The target is a DUF3194 domain-containing protein from Candidatus Thorarchaeota.

Target sequence: MSREPVDIGLPDLNEEDIEGLAEECEAEISTYVLRVVPKKSIEELSINCTIELGNQLELDVQMDLVQGYDTGLNLDKLLQDASAYAAEWLEKRLRELKTD

Starting nanobody, numbered sequentially along the chain: EVQLVESGGGLVQPGGSLRLSCAASGFDFDEYAMSWVRQAPGKGLEWIGRITEFRNTKYNPSLESLVTISRDNSKNTLYLQMNSLRAEDTATYYCARNKGHYPRSRDVDGMDVWGQGTTVTVSS

This is the structural model for those sequences.
Amino acid sequence: MSREPVDIGLPDLNEEDIEGLAEECEAEISTYVLRVVPKKSIEELSINCTIELGNQLELDVQMDLVQGYDTGLNLDKLLQDASAYAAEWLEKRLRELKTD
Amino acid sequence: EVQLVESGGGLVQPGGSLRLSCAASGFDFDEYAMSWVRQAPGKGLEWIGRITEFRNTKYNPSLESLVTISRDNSKNTLYLQMNSLRAEDTATYYCARNKGHYPRSRDVDGMDVWGQGTTVTVSS
Repeated sequence: MSREPVDIGLPDLNEEDIEGLAEECEAEISTYVLRVVPKKSIEELSINCTIELGNQLELDVQMDLVQGYDTGLNLDKLLQDASAYAAEWLEKRLRELKTD
Repeated sequence: EVQLVESGGGLVQPGGSLRLSCAASGFDFDEYAMSWVRQAPGKGLEWIGRITEFRNTKYNPSLESLVTISRDNSKNTLYLQMNSLRAEDTATYYCARNKGHYPRSRDVDGMDVWGQGTTVTVSS
């Protein structure tokens, strides 16, 4: 997990495409979070993804979760797991764009 | 029956403010993200913004300084606050229910229930 940039061939993407991917990533992370966090415990959930495309792909995931009661979840681990899921999702998504 | 009913439209002077409401019924309102969309006479749909069931908002960047979306889950009501209104804000304003939890900007195809709209006219 020490390396989050995806080491694959990158498709040609403009800034609009990158913003769209970031929003798709946010949606995927929200789906992931709702599978593991009891929905009724959630008072606020904010997910922001930033994608930068240079020599390699860089993904930053920021998540703020406020729960109304203690669910026993380790929120630092949740962020780590969600970020790993997002990186894997993004790698697959970019491969789809390259081959299509 | 799933319904969205907008209200609060009307005639307002330039520079004025207006709050639109969208009353939801027939579904669990607090389970859905909600959107506002408008259509000026003779124009296409313009996405205004959306709010998730967890109150996270996104706005059309061109409108962000003029609008605020909020919701009151205890009243099953979605709101649109509009400030510093201009003639170009004359439009029919629609609320819509999104299918997904974190809808992307301008995702009209992801809106599965629409209200009939409320008309705002900005004129001297």

Every statement about binding here comes from a computed assessment of a predicted structure, not from measurement.

Q: What does F54→I do in the binder's CDR2?

A: Predicted affinity decreases sharply. F54 rests against target residues L34, K39, I42, E44 and L45, whereas the isoleucine variant cannot be placed reliably on the target. A smaller, branched side chain probably covers this largely nonpolar patch less well than a flat ring. The starting design remains the template, the best design so far and the basis for the next variant.

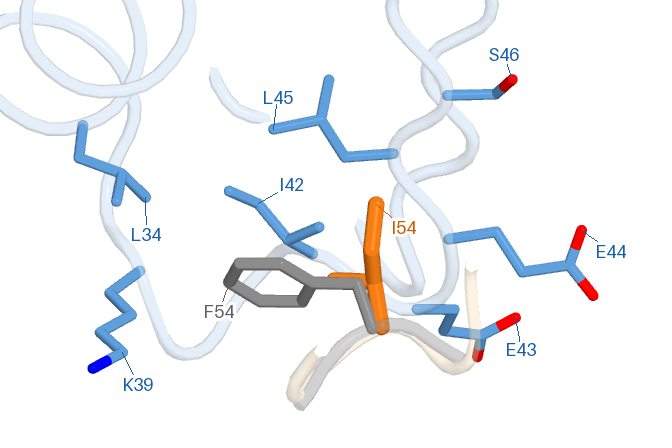
F54→I laid onto the earlier pose, with the old side chain gray, the new one orange, and target residues including L34, K39, I42 and L45 blue. Only one of the repeated predictions is pictured each time, with dashes for its possible hydrogen bonds; some don't hold up in repeat predictions, and the text doesn't count them.

Q: How does the binder fare with A33→Y/H101→G, in CDR1 and CDR3?

A: It is predicted to bind more tightly and becomes the template. Position 33 has no lasting target contact before or after, and G101 gives up the histidine's contact with target L34.

Elsewhere, binder R50 gains a salt bridge to target E23, while binder P103 and R104 settle against target E24 and G20, respectively. Binder Y102 loses its contacts with target A27, S30 and the I47 backbone. The benefit may come from this rearrangement, but neither swap can be credited alone.

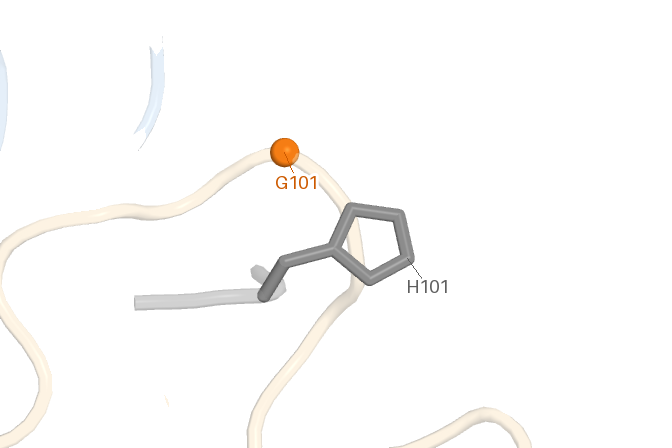
H101→G, with the old binder laid onto the new pose and no target residue near enough to draw.

Q: What follows from N56→Q in CDR2?

A: Predicted affinity increases, and the swap joins the template. N56 only lies against target S46 at this stage. Glutamine keeps that contact and adds hydrogen bonds to target S46, N48 and the backbone of I47. Its extra methylene probably brings the amide within reach of these partners on the target strand.

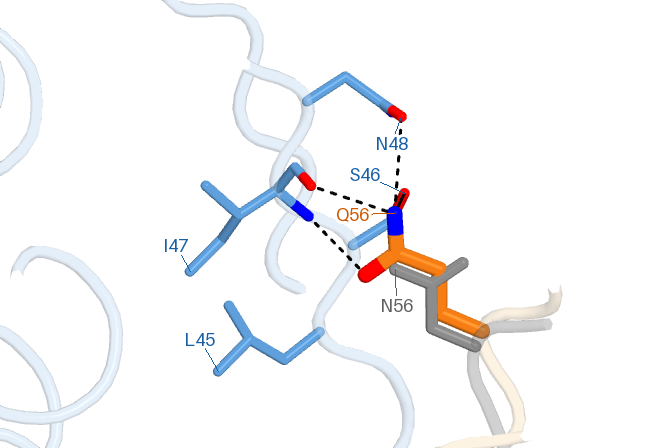
N56→Q beside target L45, S46, I47 and N48.

Q: What is the effect of R104→D in CDR3?

A: The variant is far less likely to bind, by the model. R104 lies against G20 and E24 on a target helix and forms a salt bridge with E24, although the target's positive R93 is close. With aspartate, no dependable binding arrangement emerges, plausibly because a negative charge now faces an acidic surface.

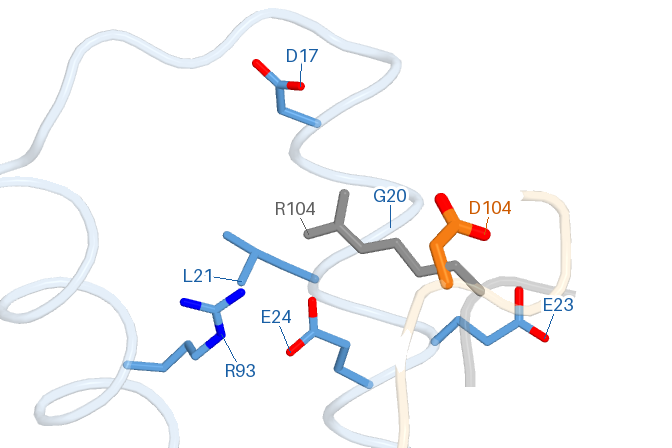
R104→D with target residues including G20, E23, E24 and R93.

Q: How does F54→L compare with the template?

A: It is predicted to bind more weakly. Leucine still meets target K39, I42 and L45 but loses L34. Hydrophobic character alone seems insufficient, and the ring's breadth may be what spans the patch.

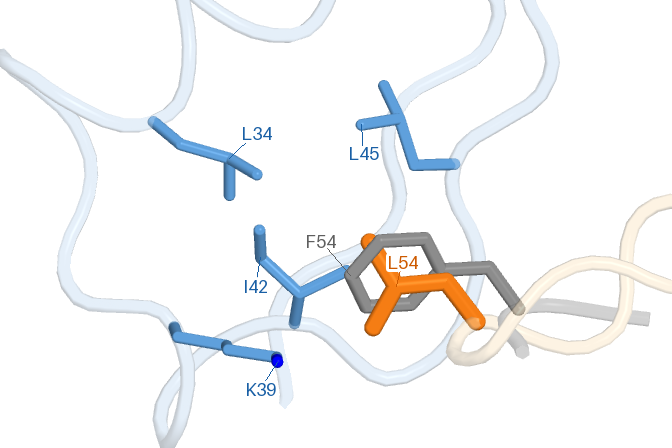
F54→L among target L34, K39, I42 and L45.

Q: What happens with Q56→M?

A: Predicted affinity decreases greatly. Methionine stays against target S46, but the hydrogen bonds to S46, N48 and the I47 backbone disappear. The two side chains are similar in length, which suggests that the polar amide matters as well as reach.

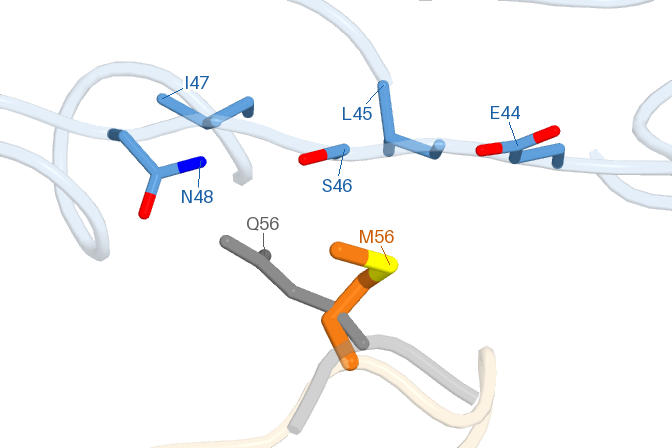
Q56→M along target residues E44 to N48.

Q: What does the model make of S105→R in CDR3?

A: It finds the variant much less likely to bind. S105 makes hydrogen bonds to target E23 through both its backbone and its side chain, while arginine finds no stable partner. A new salt bridge between binder R50 and target E26 does not compensate. Despite its suitable charge, arginine may be too bulky to sit where serine does.

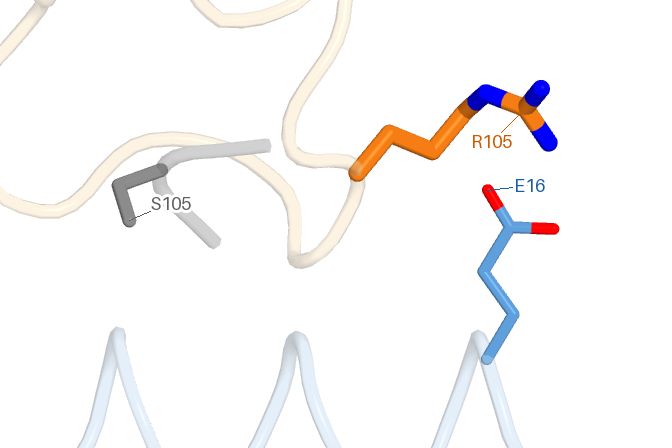
S105→R with target E16, the old binder laid onto the new pose.

Q: Where does R50→D, in CDR2, leave the binder?

A: It is far less likely to bind, by the model. R50 forms a salt bridge with target E23, and the aspartate variant has no convincing placement. The swap probably turns attraction to the acidic helix into repulsion.

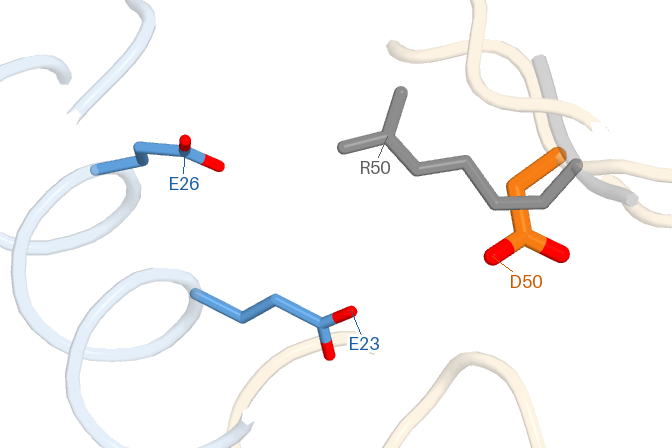
R50→D with target E23 and E26.

Q: What comes of R104→N?

A: Predicted affinity decreases steeply. Arginine's salt bridge to target E24 and its close fit against G20 and E24 give way to glancing contact with E16, G20 and E23. Asparagine is neutral, so charge repulsion is unlikely to be the whole explanation for the aspartate result.

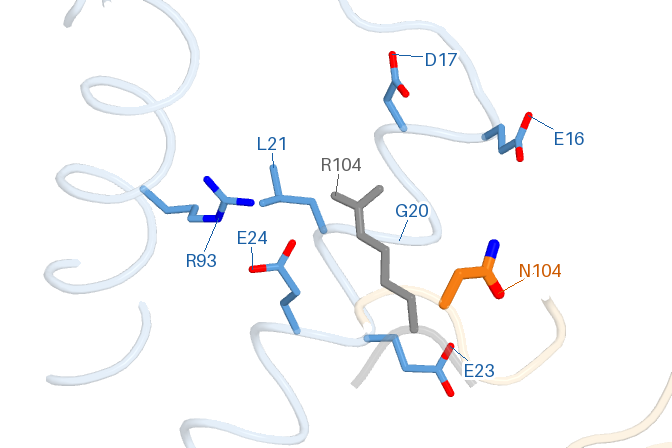
R104→N with target residues including E16, G20, E23 and E24.

Q: And R104→K?

A: This variant is predicted to bind more weakly, though the loss is smaller than with asparagine. Lysine only grazes target G20 and E23 and makes no salt bridge to E24. Its positive charge may help, but it apparently cannot reproduce the fit of arginine's broad guanidinium group.

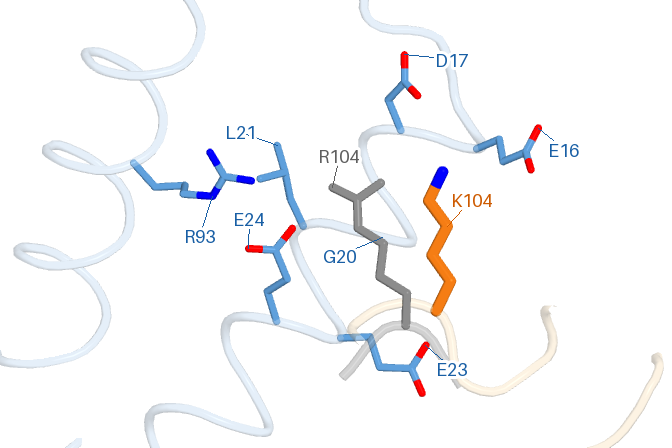
R104→K with target residues including G20, E23, E24 and R93.

Q: How does R104→A turn out?

A: Much weaker binding is predicted. Alanine just brushes target E23, and the contacts with G20 and E24 are gone. Any relief from removing a positive charge near target R93 seems small beside that loss.

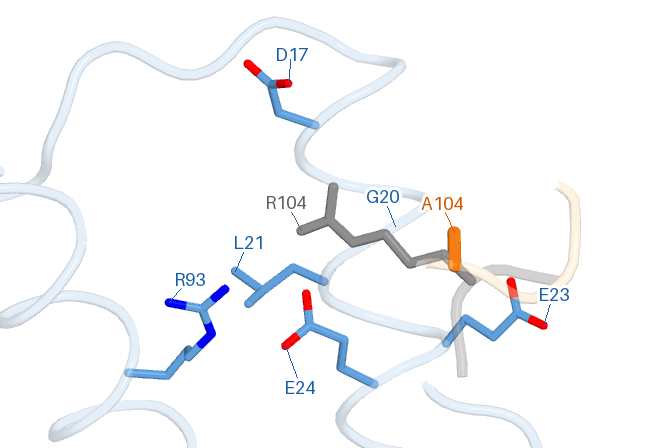
R104→A with target D17, G20, L21, E23, E24 and R93.

Q: What about R104→S?

A: Predicted affinity again decreases by a wide margin. Serine makes only faint contact with target E23, and binder R50 also loses its salt bridge to that residue. A short polar side chain appears unable to replace arginine's hold on target G20 and E24.

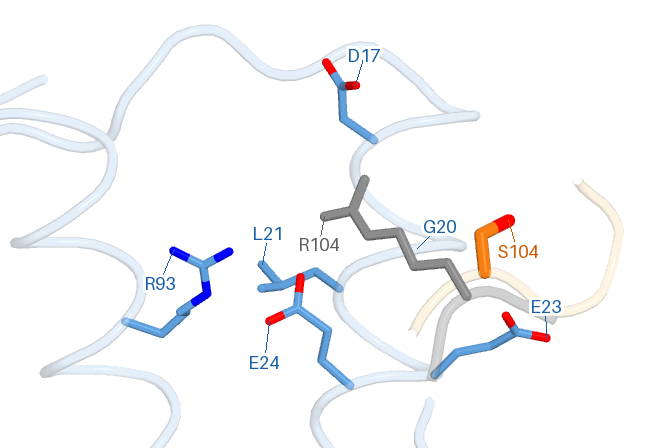
R104→S with target residues including G20, E23 and E24.

Q: What results from F54→M/R106→K, in CDR2 and CDR3?

A: The variant is less likely to bind, by the model. M54 keeps target K39 and I42 but loses L34 and L45, while K106 forms a salt bridge with target E19 just as arginine does. The contacts point toward position 54 as the cause, although neither swap is tested alone.

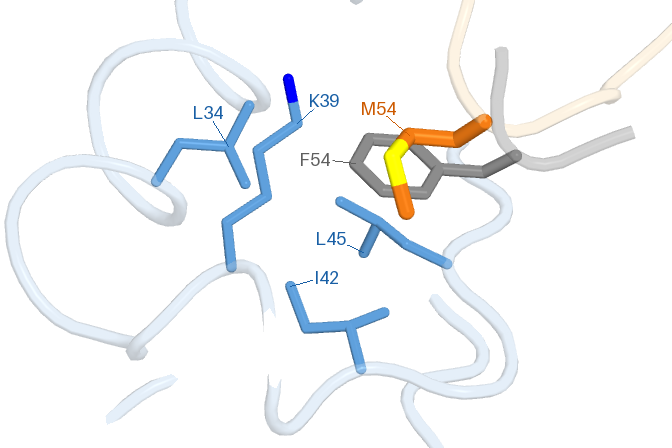
F54→M among target L34, K39, I42 and L45.

Q: What does T52→R do in CDR2?

A: Predicted affinity increases, and this variant becomes the template. T52 has no consistent target contact. Arginine lies along target E26, forms a salt bridge with it and makes a hydrogen bond to the I47 backbone, so its length and charge probably help by engaging helix and strand together. Meanwhile, binder K58 trades its salt bridge with target E26 for bridges with E19 and E23, and binder P103 gains contact with target A27.

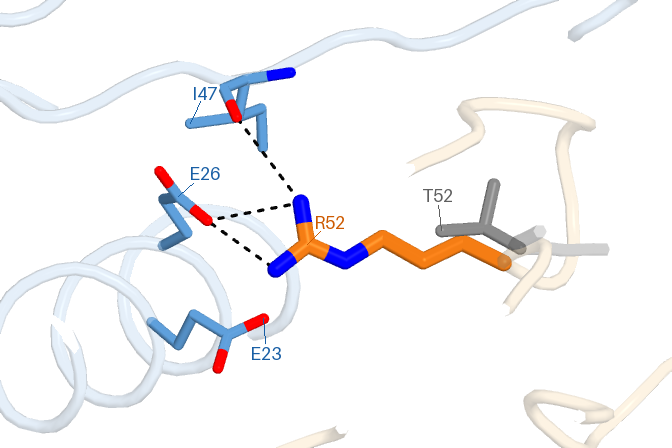
T52→R with target E23, E26 and I47.

Q: How does this template respond to S105→H?

A: The variant is predicted to bind far more weakly. Histidine keeps a side-chain hydrogen bond to target E23, but the one from the binder's backbone is lost. Binder F54, P103 and R104 also lose contact with target E44, A27 and G20, respectively.

Binder K58 gains packing against target E23, and binder R106 gains a salt bridge to target E19, but these do not make up the difference. As with arginine here, extra bulk may displace the loop.

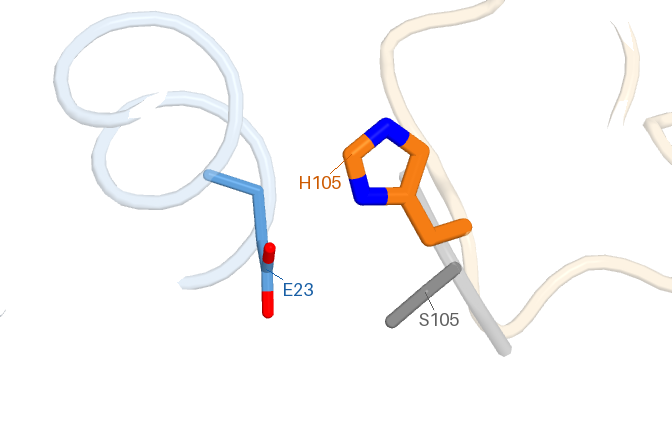
S105→H beside target E23.

Q: What is the outcome of E31→D/D107→Y, in CDR1 and CDR3?

A: Predicted affinity decreases. D31 preserves the salt bridge to target K39. D107 has no regular partner on the target, whereas tyrosine rests against target E16 and forms a hydrogen bond with it. These contacts do not explain the decline.

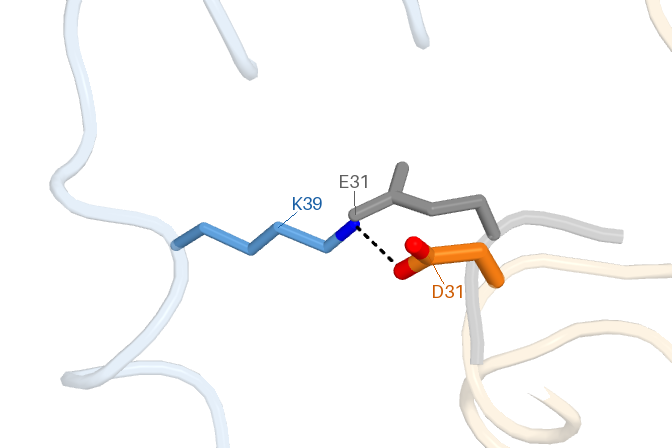
E31→D beside target K39.

Q: What does D107→Y do by itself?

A: It also makes the design less likely to bind, by the model. Tyrosine again adds packing and a hydrogen bond with target E16, so the cause remains unclear. This swap could account for the paired result, while the effect of E31→D alone is unknown.

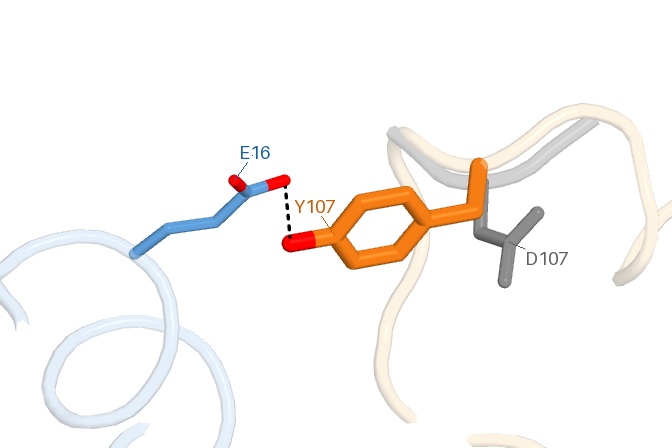
D107→Y beside target E16.

The best design overall carries A33→Y/T52→R/N56→Q/H101→G. It is predicted to bind far more tightly than the starting nanobody, and its interface is modelled with confidence.

Final sequence: EVQLVESGGGLVQPGGSLRLSCAASGFDFDEYYMSWVRQAPGKGLEWIGRIREFRQTKYNPSLESLVTISRDNSKNTLYLQMNSLRAEDTATYYCARNKGGYPRSRDVDGMDVWGQGTTVTVSS

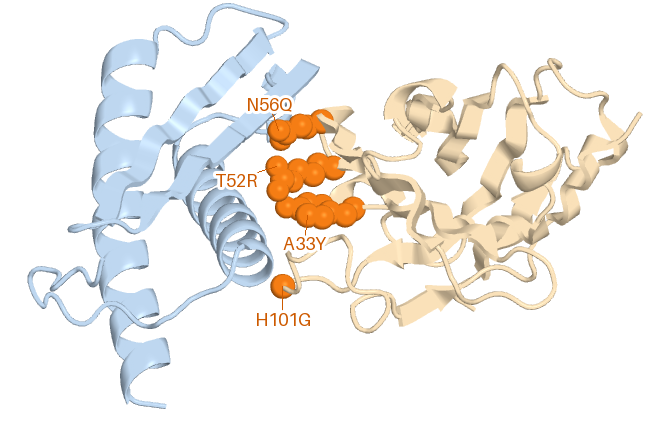
The whole final complex, with the target pale blue, the binder pale orange and the side chains that differ from the start as orange spheres.

Against the target's acidic helix, the predictions favor long, positive side chains: binder R50 at target E23, R52 at E26 and R104 at E24, where even lysine falls short. They also favor a small serine at binder position 105, bonding to target E23 through both backbone and side chain.

Along the target strand, they favor glutamine at binder position 56 for hydrogen bonds to S46, I47 and N48, and phenylalanine at 54 to span the patch around target L34, I42 and L45. Binder Y33 and G101 are supported only as a pair. Binder E31, R55, K58 and P103 also make contacts, but their separate contributions are untested.

The predictions argue against acidic residues at binder positions 50 and 104, shorter side chains at 104, aliphatic replacements at 54, loss of the amide at 56 and bulk at 105. They also disfavor tyrosine at 107, which shows that added contacts need not raise predicted affinity.